# Antibody variants against the RAMA domain of human ankyrin repeat domain-containing protein 31

Target RAMA domain: KKALNYSTAPKKKCIQIKDLILLGRINPGNNILEFKTQETTHKASILLNGKLKVESGQIYKNPVTWLKDLLGGNSYVTWNYAWSKVTYLGKELLRY

Starting antibody Fv, numbered sequentially along each chain: VH: QVQLVQSGAEVKKPGASVKVSCKASGYTFDGYSMHWVRQAPGQGLEWMGRISPRDGHTKYAPRLQDRVTMTRDTSTSTVYMELSSLRSEDTAVYYCARWATIEKDYWGQGTTVTVSS VL: DVVMTQSPLSLPVTLGQPASISCKSSQSLVSENGNNMLNWFQQRPGQSPRRLIYWASNRASGVPDRFSGSGSGTDFTLKISRVEAEDVGVYYCMQNLHSPLTFGQGTRLEIK

Predicted starting complex, target first:
């Protein structure tokens, strides 16, 4: 059960922000990602390396880690959830 | 207006089961996890588990995992918590709660479950 | 399970005086993103709990600024700069980094 290097080296088949940048489908920019919740719209910038930076200055690896912190560390946030809820220029990330 | 409305109080015998409902309104039901927390009389808070309404994924406190089941009905925006093989120490107020760390939490009004021999 | 240890468990305070509650966790609460996943809840008599503080030091919406949180890693503190009558209740710390989510035993704040 214990994850070793072989089993803990997650091979995500899912596209990441940096992949979309390299493919020219999205661009880095200030406060260009949005996550709309009941109370407000949370925003993040896309950095040149594909990481996210929020208004507080905090850096997140990707939309999944960003939303996990926003909703709670023990929240069930999958790639599909995050990419269906975070938008770039008004469209869900998963549509890019 | 977000509301979480729970089912009414229950009195049970040891060995029985109880199923408490929590009806959500005023927000996108599948956007947030629903947690269950209980509080025995005069005691602290105990997290029982949570359910993601989007796909029904659950995580339970290990101490309760053999006796607790959480389900949801997306058509009625309702989550359920069922606790089986009841004991007197399961007497408590049971709360559902929608938690989002940086946004406002919402709690149900609580459901008193009394288990008496 | 991460054990959350609060002290004191009973805290009588004179109106207008400061109050301080300690919470220690058996494991680090620092997430991979650098946030301390430590929360403080207040439960007034007869009411559901409400969150006062998240990420160790951020006040939840609508919480008066006399409440403040501090600390990191495993050691955390909730302070009330001037206790008011409405502050009577039980205060719980709670961690939401590790599963299962765990609360401290609670600190009962009373006006003496």
């Amino acid at each position: 059960k214990k994850a070793l290097n072989y089993s803990t080296a997650p091979k995500k088949k899912c596209i990441q922000i940096k992949d979309l940048i390299l493919l020219g489908r999205i661009n880095p920019g200030n406060n260009i990602l949005e996550f709309k919740t009941q109370e407000t719209t949370h925003k993040a910038s896309i950095l040149l390396n594909g990481k996210l930076k929020v208004e507080s200055g905090q850096i997140y690896k990707n939309p999944v880690t960003w939303l996990k912190d926003l909703l709670g560390g023990n929240s069930y946030v999958t790639w599909n959830y995050a990419w269906s809820k975070v938008t770039y220029l008004g469209k869900e990330l998963l549509r890019y | 207006q977000v509301q979480l409305v729970q089912s009414g109080a229950e009195v049970k015998k040891p060995g029985a089961s109880v199923k408490v409902s929590c009806k959500a309104s005023g927000y996108t039901f599948d956007g947030y996890s629903m947690h269950w927390v209980r509080q025995a009389p005069g005691q602290g808070l105990e997290w029982m588990g949570r359910i993601s309404p989007r796909d029904g994924h659950t995580k339970y406190a290990p101490r309760l995992q053999d006796r607790v089941t959480m389900t949801r009905d997306t058509s009625t925006s309702t989550v359920y918590m069922e606790l089986s093989s009841l004991r007197s120490e399961d007497t408590a107020v049971y709360y559902c709660a929608r938690w989002a760390t940086i946004e406002k939490d919402y709690w149900g009004q609580g459901t008193t479950v009394t288990v008496s021999s | 399970d991460v054990v959350m240890t609060q002290s004191p468990l009973s805290l009588p305070v004179t109106l207008g005086q400061p109050a301080s509650i300690s919470c220690k966790s058996s494991q680090s609460l620092v997430s991979e993103n650098g946030n301390n996943m430590l929360n403080w809840f207040q439960q007034r008599p007869g009411q559901s709990p409400r969150r006062l503080i998240y990420w160790a030091s951020n006040r939840a919406s609508g919480v008066p600024d006399r409440f403040s949180g501090s600390g990191s890693g495993t050691d955390f503190t909730l302070k009330i700069s001037r206790v008011e009558a409405e502050d009577v209740g039980v205060y719980y710390c709670m961690q939401n980094l590790h599963s299962p989510l765990t609360f401290g035993q609670g600190t009962r704040l009373e006006i003496k």

All structures and binding effects described here are computed, not measured.

## 1. Heavy R54I + heavy T101M

Heavy Arg54, in CDR-H2, rests against target Tyr81 and hydrogen-bonds to Ser84. Heavy Thr101, in CDR-H3, bonds to the target backbone at Leu70 and Gly72.

The pair is predicted to be severely damaging, so the starting design stays. No reliable binding pose emerges, leaving the cause unresolved.

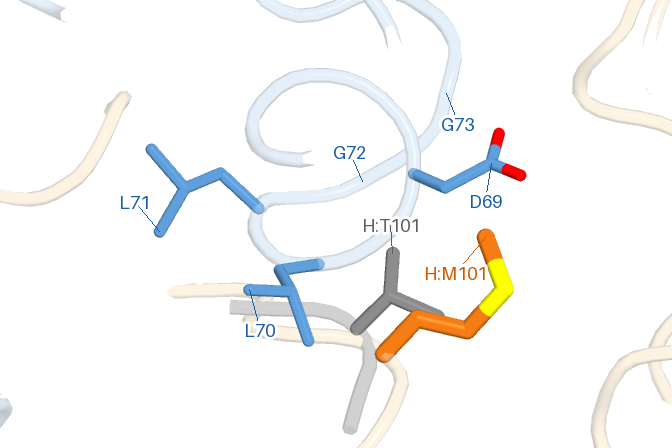
Heavy T101M near target Leu70 and Gly72, with the old side chain gray, the new one orange and target residues blue. In every panel, a dashed line is a polar contact in that particular model; only those that persist from model to model count as bonds in the text.

## 2. Heavy R54Y + heavy H57Y

In CDR-H2, heavy Arg54 holds its positive charge near target Lys85, while heavy His57 lies against target Tyr76.

This candidate is expected to help slightly and becomes the best design so far. Heavy Tyr54 keeps the Ser84 bond, adds one to the target's Asn80 backbone, and packs against Asn80, Tyr81 and Lys85. Heavy Tyr57 still meets Tyr76. Broader packing and reduced charge repulsion may explain the small gain.

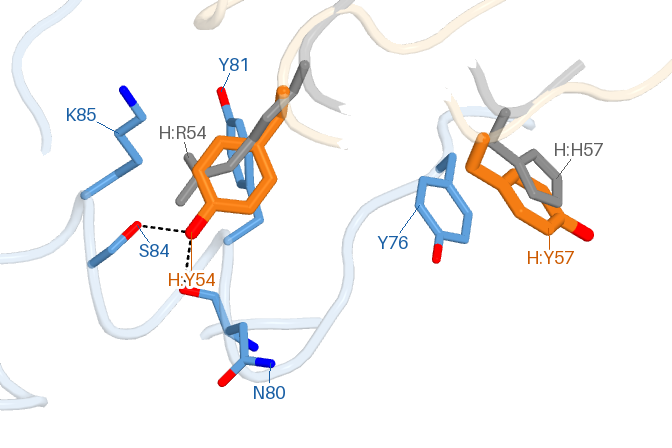
Heavy R54Y + heavy H57Y with target Tyr76, Asn80, Tyr81, Ser84 and Lys85.

## 3. Heavy P53F + light N96D

Heavy Pro53, in CDR-H2, has no lasting target contact. Light Asn96, in CDR-L3, pairs backbone to backbone with target Asn74.

The changes are expected to hurt and are dropped. Light Asp96 preserves that pairing and heavy Phe53 finds no steady partner, while heavy Asp30 loses its salt bridge to target Lys85. Replacing a rigid proline may disturb neighboring loops, although neither change is isolated.

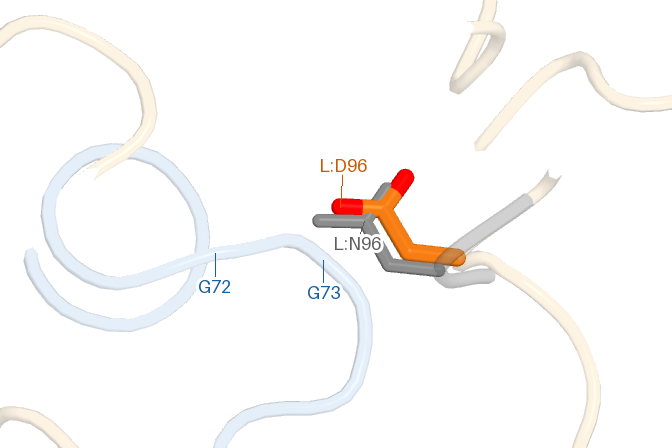
Light N96D beside target Gly72 and Gly73.

## 4. Heavy Y57H + heavy K104M + light H98Y

Heavy Tyr57 contacts target Tyr76, the backbone of heavy Lys104 bonds to target Glu39, and light His98 grazes target Asn74.

Predicted to be damaging, the combination is set aside. These contacts persist, and heavy Met104 adds packing against Glu39, but heavy Arg50 and Asp55 lose their bonds to target Asn74 and Tyr76. Those losses, or removing a positive charge near Glu39, could be responsible.

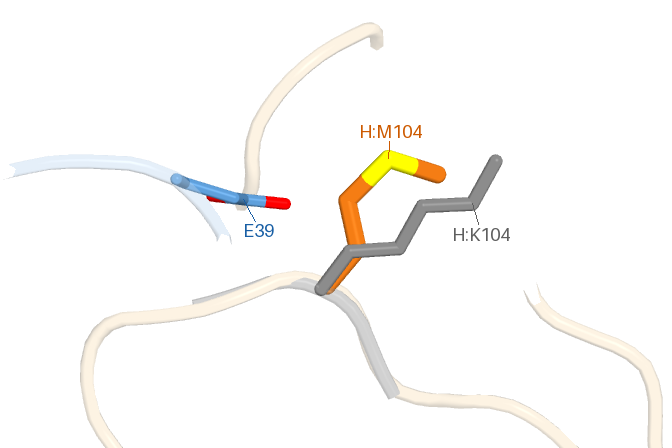
Heavy K104M beside target Glu39.

## 5. Heavy E103L + light N33Y

Heavy Glu103, in CDR-H3, hydrogen-bonds to target Thr37 and His42. Light Asn33, in CDR-L1, bonds to target Gln58 and Asp69 and touches Tyr60.

This pair is expected to hurt greatly and is discarded. The antibody has no dependable placement; bulky, more hydrophobic side chains may fit these polar sites poorly.

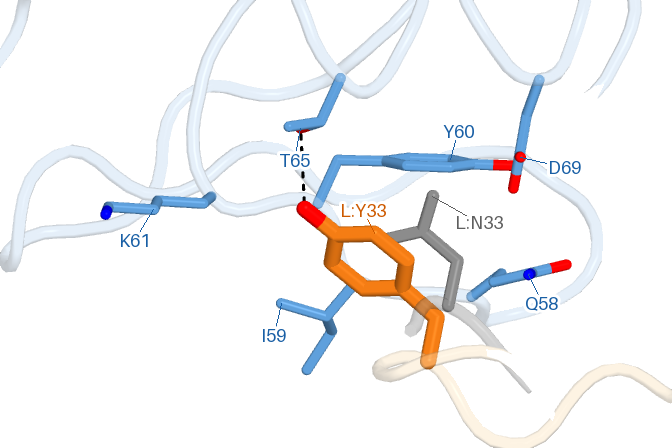
Light N33Y with target Gln58, Tyr60, Thr65 and Asp69.

## 6. Heavy Y57V + heavy E103H

Heavy Tyr57 presents an aromatic ring to target Tyr76, and heavy Glu103 sits among target Thr37, Glu39 and His42.

The candidate is predicted to be highly damaging, and neither change is kept. Its pose is too uncertain to distinguish the effect of losing one ring from that of introducing another.

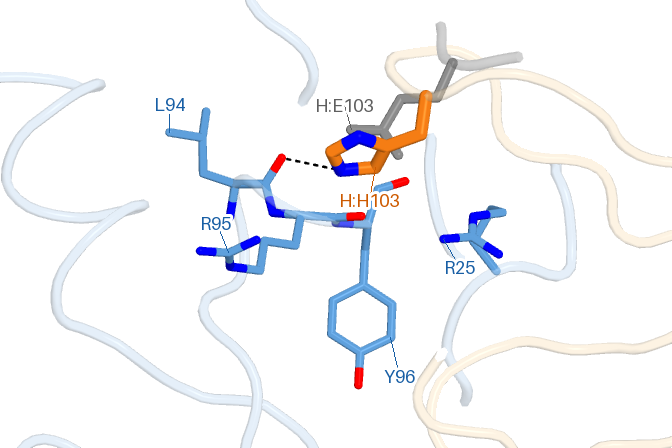
Heavy E103H, with the old binder overlaid on the new pose, and target Arg25, Leu94, Arg95 and Tyr96.

## 7. Heavy D55N + heavy E103H

Heavy Asp55, in CDR-H2, packs against and hydrogen-bonds to target Tyr76. Heavy Glu103 bonds to target Thr37 and His42.

Replacing both acids is expected to hurt severely, so both stay. Again there is no trustworthy pose. The recurrence of heavy His103 makes it a suspect, without proving it responsible.

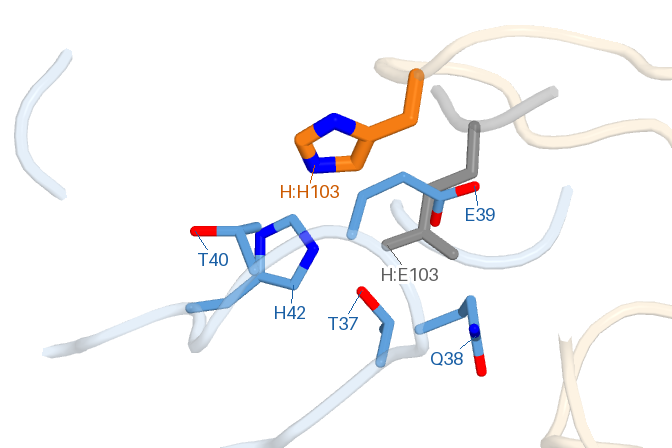
Heavy E103H with target Thr37, Glu39 and His42.

## 8. Light S31N + light M37Y + light S99A

In CDR-L1, light Ser31 only brushes target Asp69, and light Met37 lies against target Gly72. Light Ser99, in CDR-L3, scarcely reaches target Asn74.

The trio is predicted to be advantageous and is carried forward. Light Asn31 and Tyr37 both hydrogen-bond to Asp69, with the tyrosine also packing against Asp69 and Gly73. Light Ala99 stays peripheral. Additional donors around the target carboxylate plausibly explain the gain, though individual contributions are unknown.

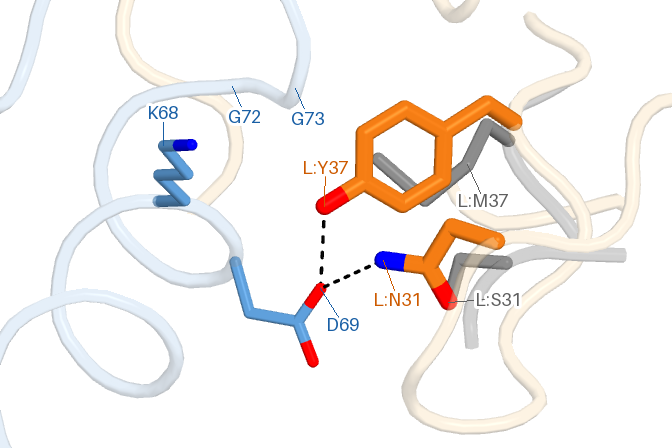
Light M37Y + light S31N with target Lys68, Asp69, Gly72 and Gly73.

## 9. Heavy D105L + light N96D

Heavy Asp105, in CDR-H3, makes no persistent target contact, while light Asn96 shares a backbone bond with target Asn74.

Together the changes are expected to help, and they join the best design so far. Light Asp96 keeps that bond and adds packing and a hydrogen bond at target Gly73. Heavy His35, heavy Trp99 and light Leu101 also close around this glycine. Heavy Leu105 has no steady target partner, so any contribution is probably indirect.

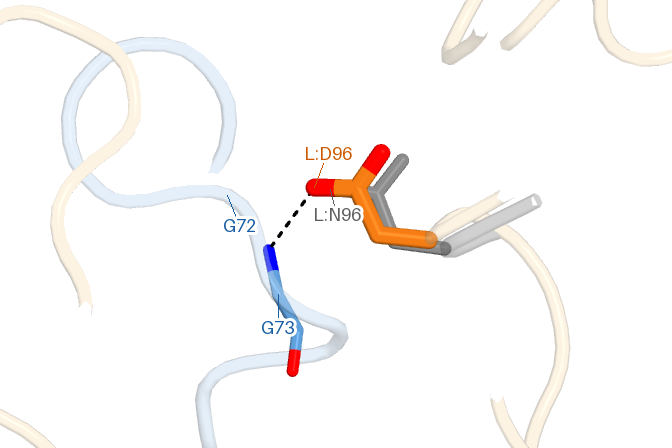
Light N96D near target Gly72 and Gly73.

## 10. Heavy D55N + heavy A100G + heavy E103H

Heavy Asp55 contacts target Tyr76, and heavy Ala100 skims target Leu70 and Leu71. Heavy Glu103 now bonds to target Thr37 and the backbone of Gln38 and Glu39.

This set is predicted to be damaging and is not retained. Heavy His103 bonds to target His42 instead, heavy Asn55 hardly reaches Tyr76, and heavy Gly100 remains marginal. Heavy Gly26 also loses its bond to target Gln38, suggesting a poorer fit along that loop.

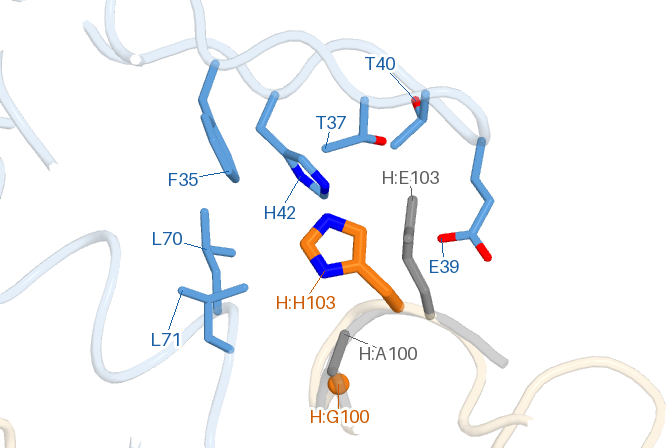
Heavy E103H + heavy A100G with target Thr37, His42, Leu70 and Leu71.

## 11. Heavy A100T + heavy E103A

Heavy Ala100 borders target Leu70 and Leu71. Heavy Glu103 bonds to the target's Thr37–Glu39 loop, close to the like charge of Glu39.

The pair is predicted to be tolerated but offers no clear gain and is not adopted. Heavy Thr100 makes little contact, and heavy Ala103 keeps only the packing against Thr37. Relief of repulsion may offset the lost hydrogen bonds.

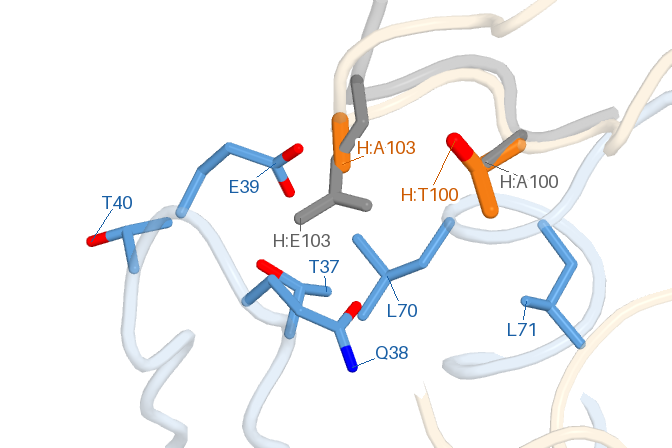
Heavy E103A + heavy A100T with target Thr37, Glu39, Leu70 and Leu71.

## 12. Heavy Y54R + heavy A100T

Heavy Tyr54 covers target Tyr81 and Lys85 and bonds to Ser84, while heavy Ala100 lightly touches target Leu70 and Leu71.

The expected effect is neutral, leaving the best design so far unchanged. Heavy Arg54 retains the Tyr81 and Ser84 contacts, and heavy Thr100 bonds to the Leu70 backbone. Either the renewed repulsion near Lys85 costs little, or the added bond may compensate.

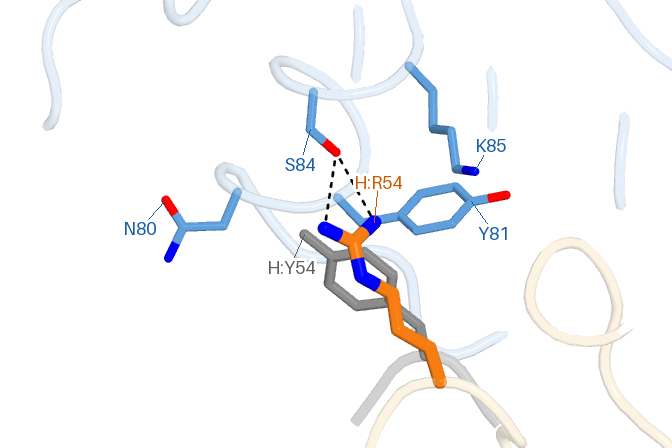
Heavy Y54R with target Tyr81, Ser84 and Lys85.

## 13. Heavy Y54R + heavy E103H

Heavy Tyr54 meets the target helix at Tyr81, Ser84 and Lys85, and heavy Glu103 holds the target's Thr37–Glu39 loop.

This candidate is expected to hurt and is dropped. Heavy Arg54 lacks the Ser84 bond, heavy His103 makes only glancing contacts, and heavy Gly26, Gly31 and Thr101 lose backbone bonds to the target. Since arginine is tolerated in candidate 12, histidine is the likelier cause.

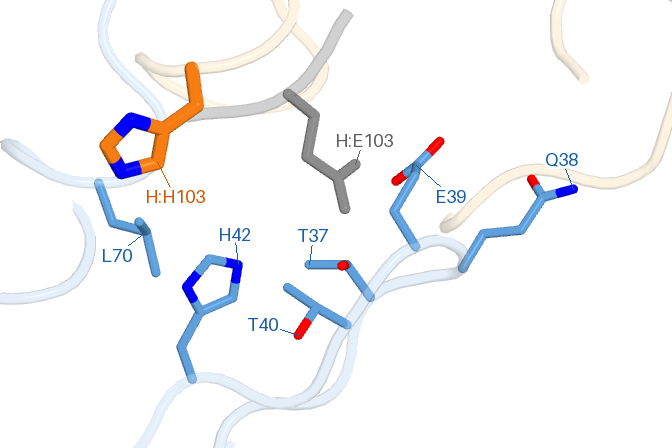
Heavy E103H with target Thr37, Glu39, His42 and Leu70.

## 14. Heavy D30Y + heavy Y54I + light N35Q

Heavy Asp30, in CDR-H1, forms a salt bridge with target Lys85. Heavy Tyr54 bonds to target Ser84, and light Asn35 to target Asp69.

The changes are predicted to be damaging and are discarded. Heavy Tyr30 lies against target Lys36 and Thr37, heavy Ile54 contacts only target Tyr81, and light Gln35 scarcely engages Asp69. The new packing apparently cannot replace the lost polar interactions.

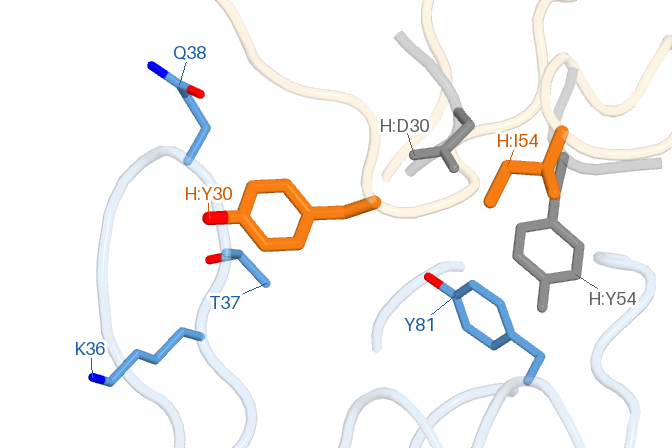
Heavy D30Y + heavy Y54I, with the old binder overlaid on the new pose, and target Lys36, Thr37, Gln38 and Tyr81.

## 15. Heavy Y57H + light D96N

Heavy Tyr57 rests on target Tyr76, and light Asp96 engages target Gly73 and Asn74.

Restoring both starting residues is predicted to be tolerated, without benefit, so neither is adopted. Heavy His57 still meets Tyr76, and light Asn96 bonds to Asn74. Packing around Gly73 recedes, perhaps balanced by new contacts between heavy Ser33 and target Ser75.

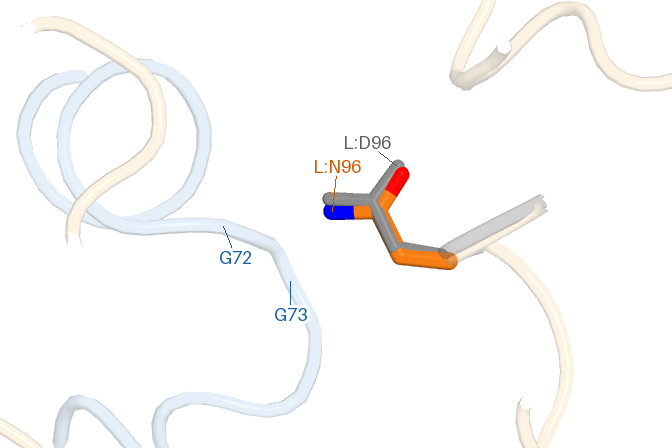
Light D96N beside target Gly72 and Gly73.

## 16. Heavy E103S + light D96L

Heavy Glu103 hydrogen-bonds to the target's Thr37–Glu39 loop, as light Asp96 does to target Gly73 and Asn74.

The pair is expected to hurt, though with some doubt, and is not kept. Heavy Ser103 and light Leu96 only skim their sites. Leucine's side chain cannot hydrogen-bond, which may matter here, since a small residue at heavy 103 is tolerated in candidate 11.

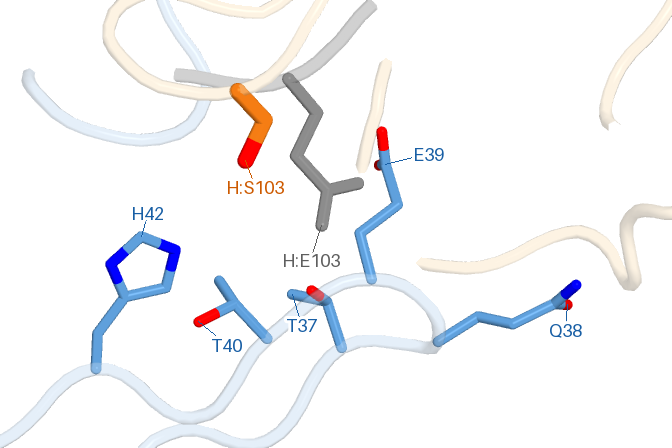
Heavy E103S with target Thr37, Glu39, Thr40 and His42.

## The resulting design and the target's preferences

Candidate 9 is best overall and is predicted to bind far better than the start. It carries heavy R54Y + H57Y + D105L and light S31N + M37Y + N96D + S99A.

Final sequence: VH: QVQLVQSGAEVKKPGASVKVSCKASGYTFDGYSMHWVRQAPGQGLEWMGRISPYDGYTKYAPRLQDRVTMTRDTSTSTVYMELSSLRSEDTAVYYCARWATIEKLYWGQGTTVTVSS VL: DVVMTQSPLSLPVTLGQPASISCKSSQSLVNENGNNYLNWFQQRPGQSPRRLIYWASNRASGVPDRFSGSGSGTDFTLKISRVEAEDVGVYYCMQDLHAPLTFGQGTRLEIK

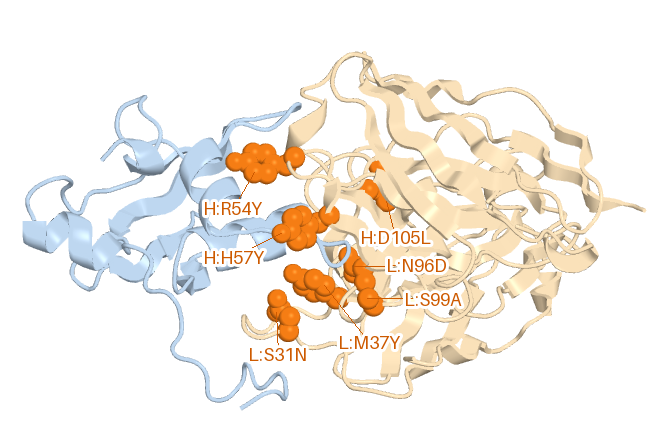
The final complex, with the target pale blue, the binder pale orange and side chains that differ from the start as orange spheres.

The predictions favor hydrogen-bond donors around target Asp69, supplied by light Asn31, Asn33, Asn35 and Tyr37. Beside target Gly73 and Asn74, they favor close packing and a short polar residue, aspartate or asparagine, at light 96. Heavy Thr101 and Ile102 hold the target backbone at Leu70.

Target Tyr76 accepts tyrosine or histidine at heavy 57. The helix bearing Tyr81 suits a residue at heavy 54 that both packs and hydrogen-bonds, tyrosine or arginine, with heavy Asp30 opposite target Lys85. At heavy 103, glutamate fits and alanine appears tolerated.

The predictions weigh most consistently against histidine at heavy 103. They also caution against leucine there, isoleucine at heavy 54, and larger replacements for light Asn33 or Asn35, although all of this evidence comes from combined changes.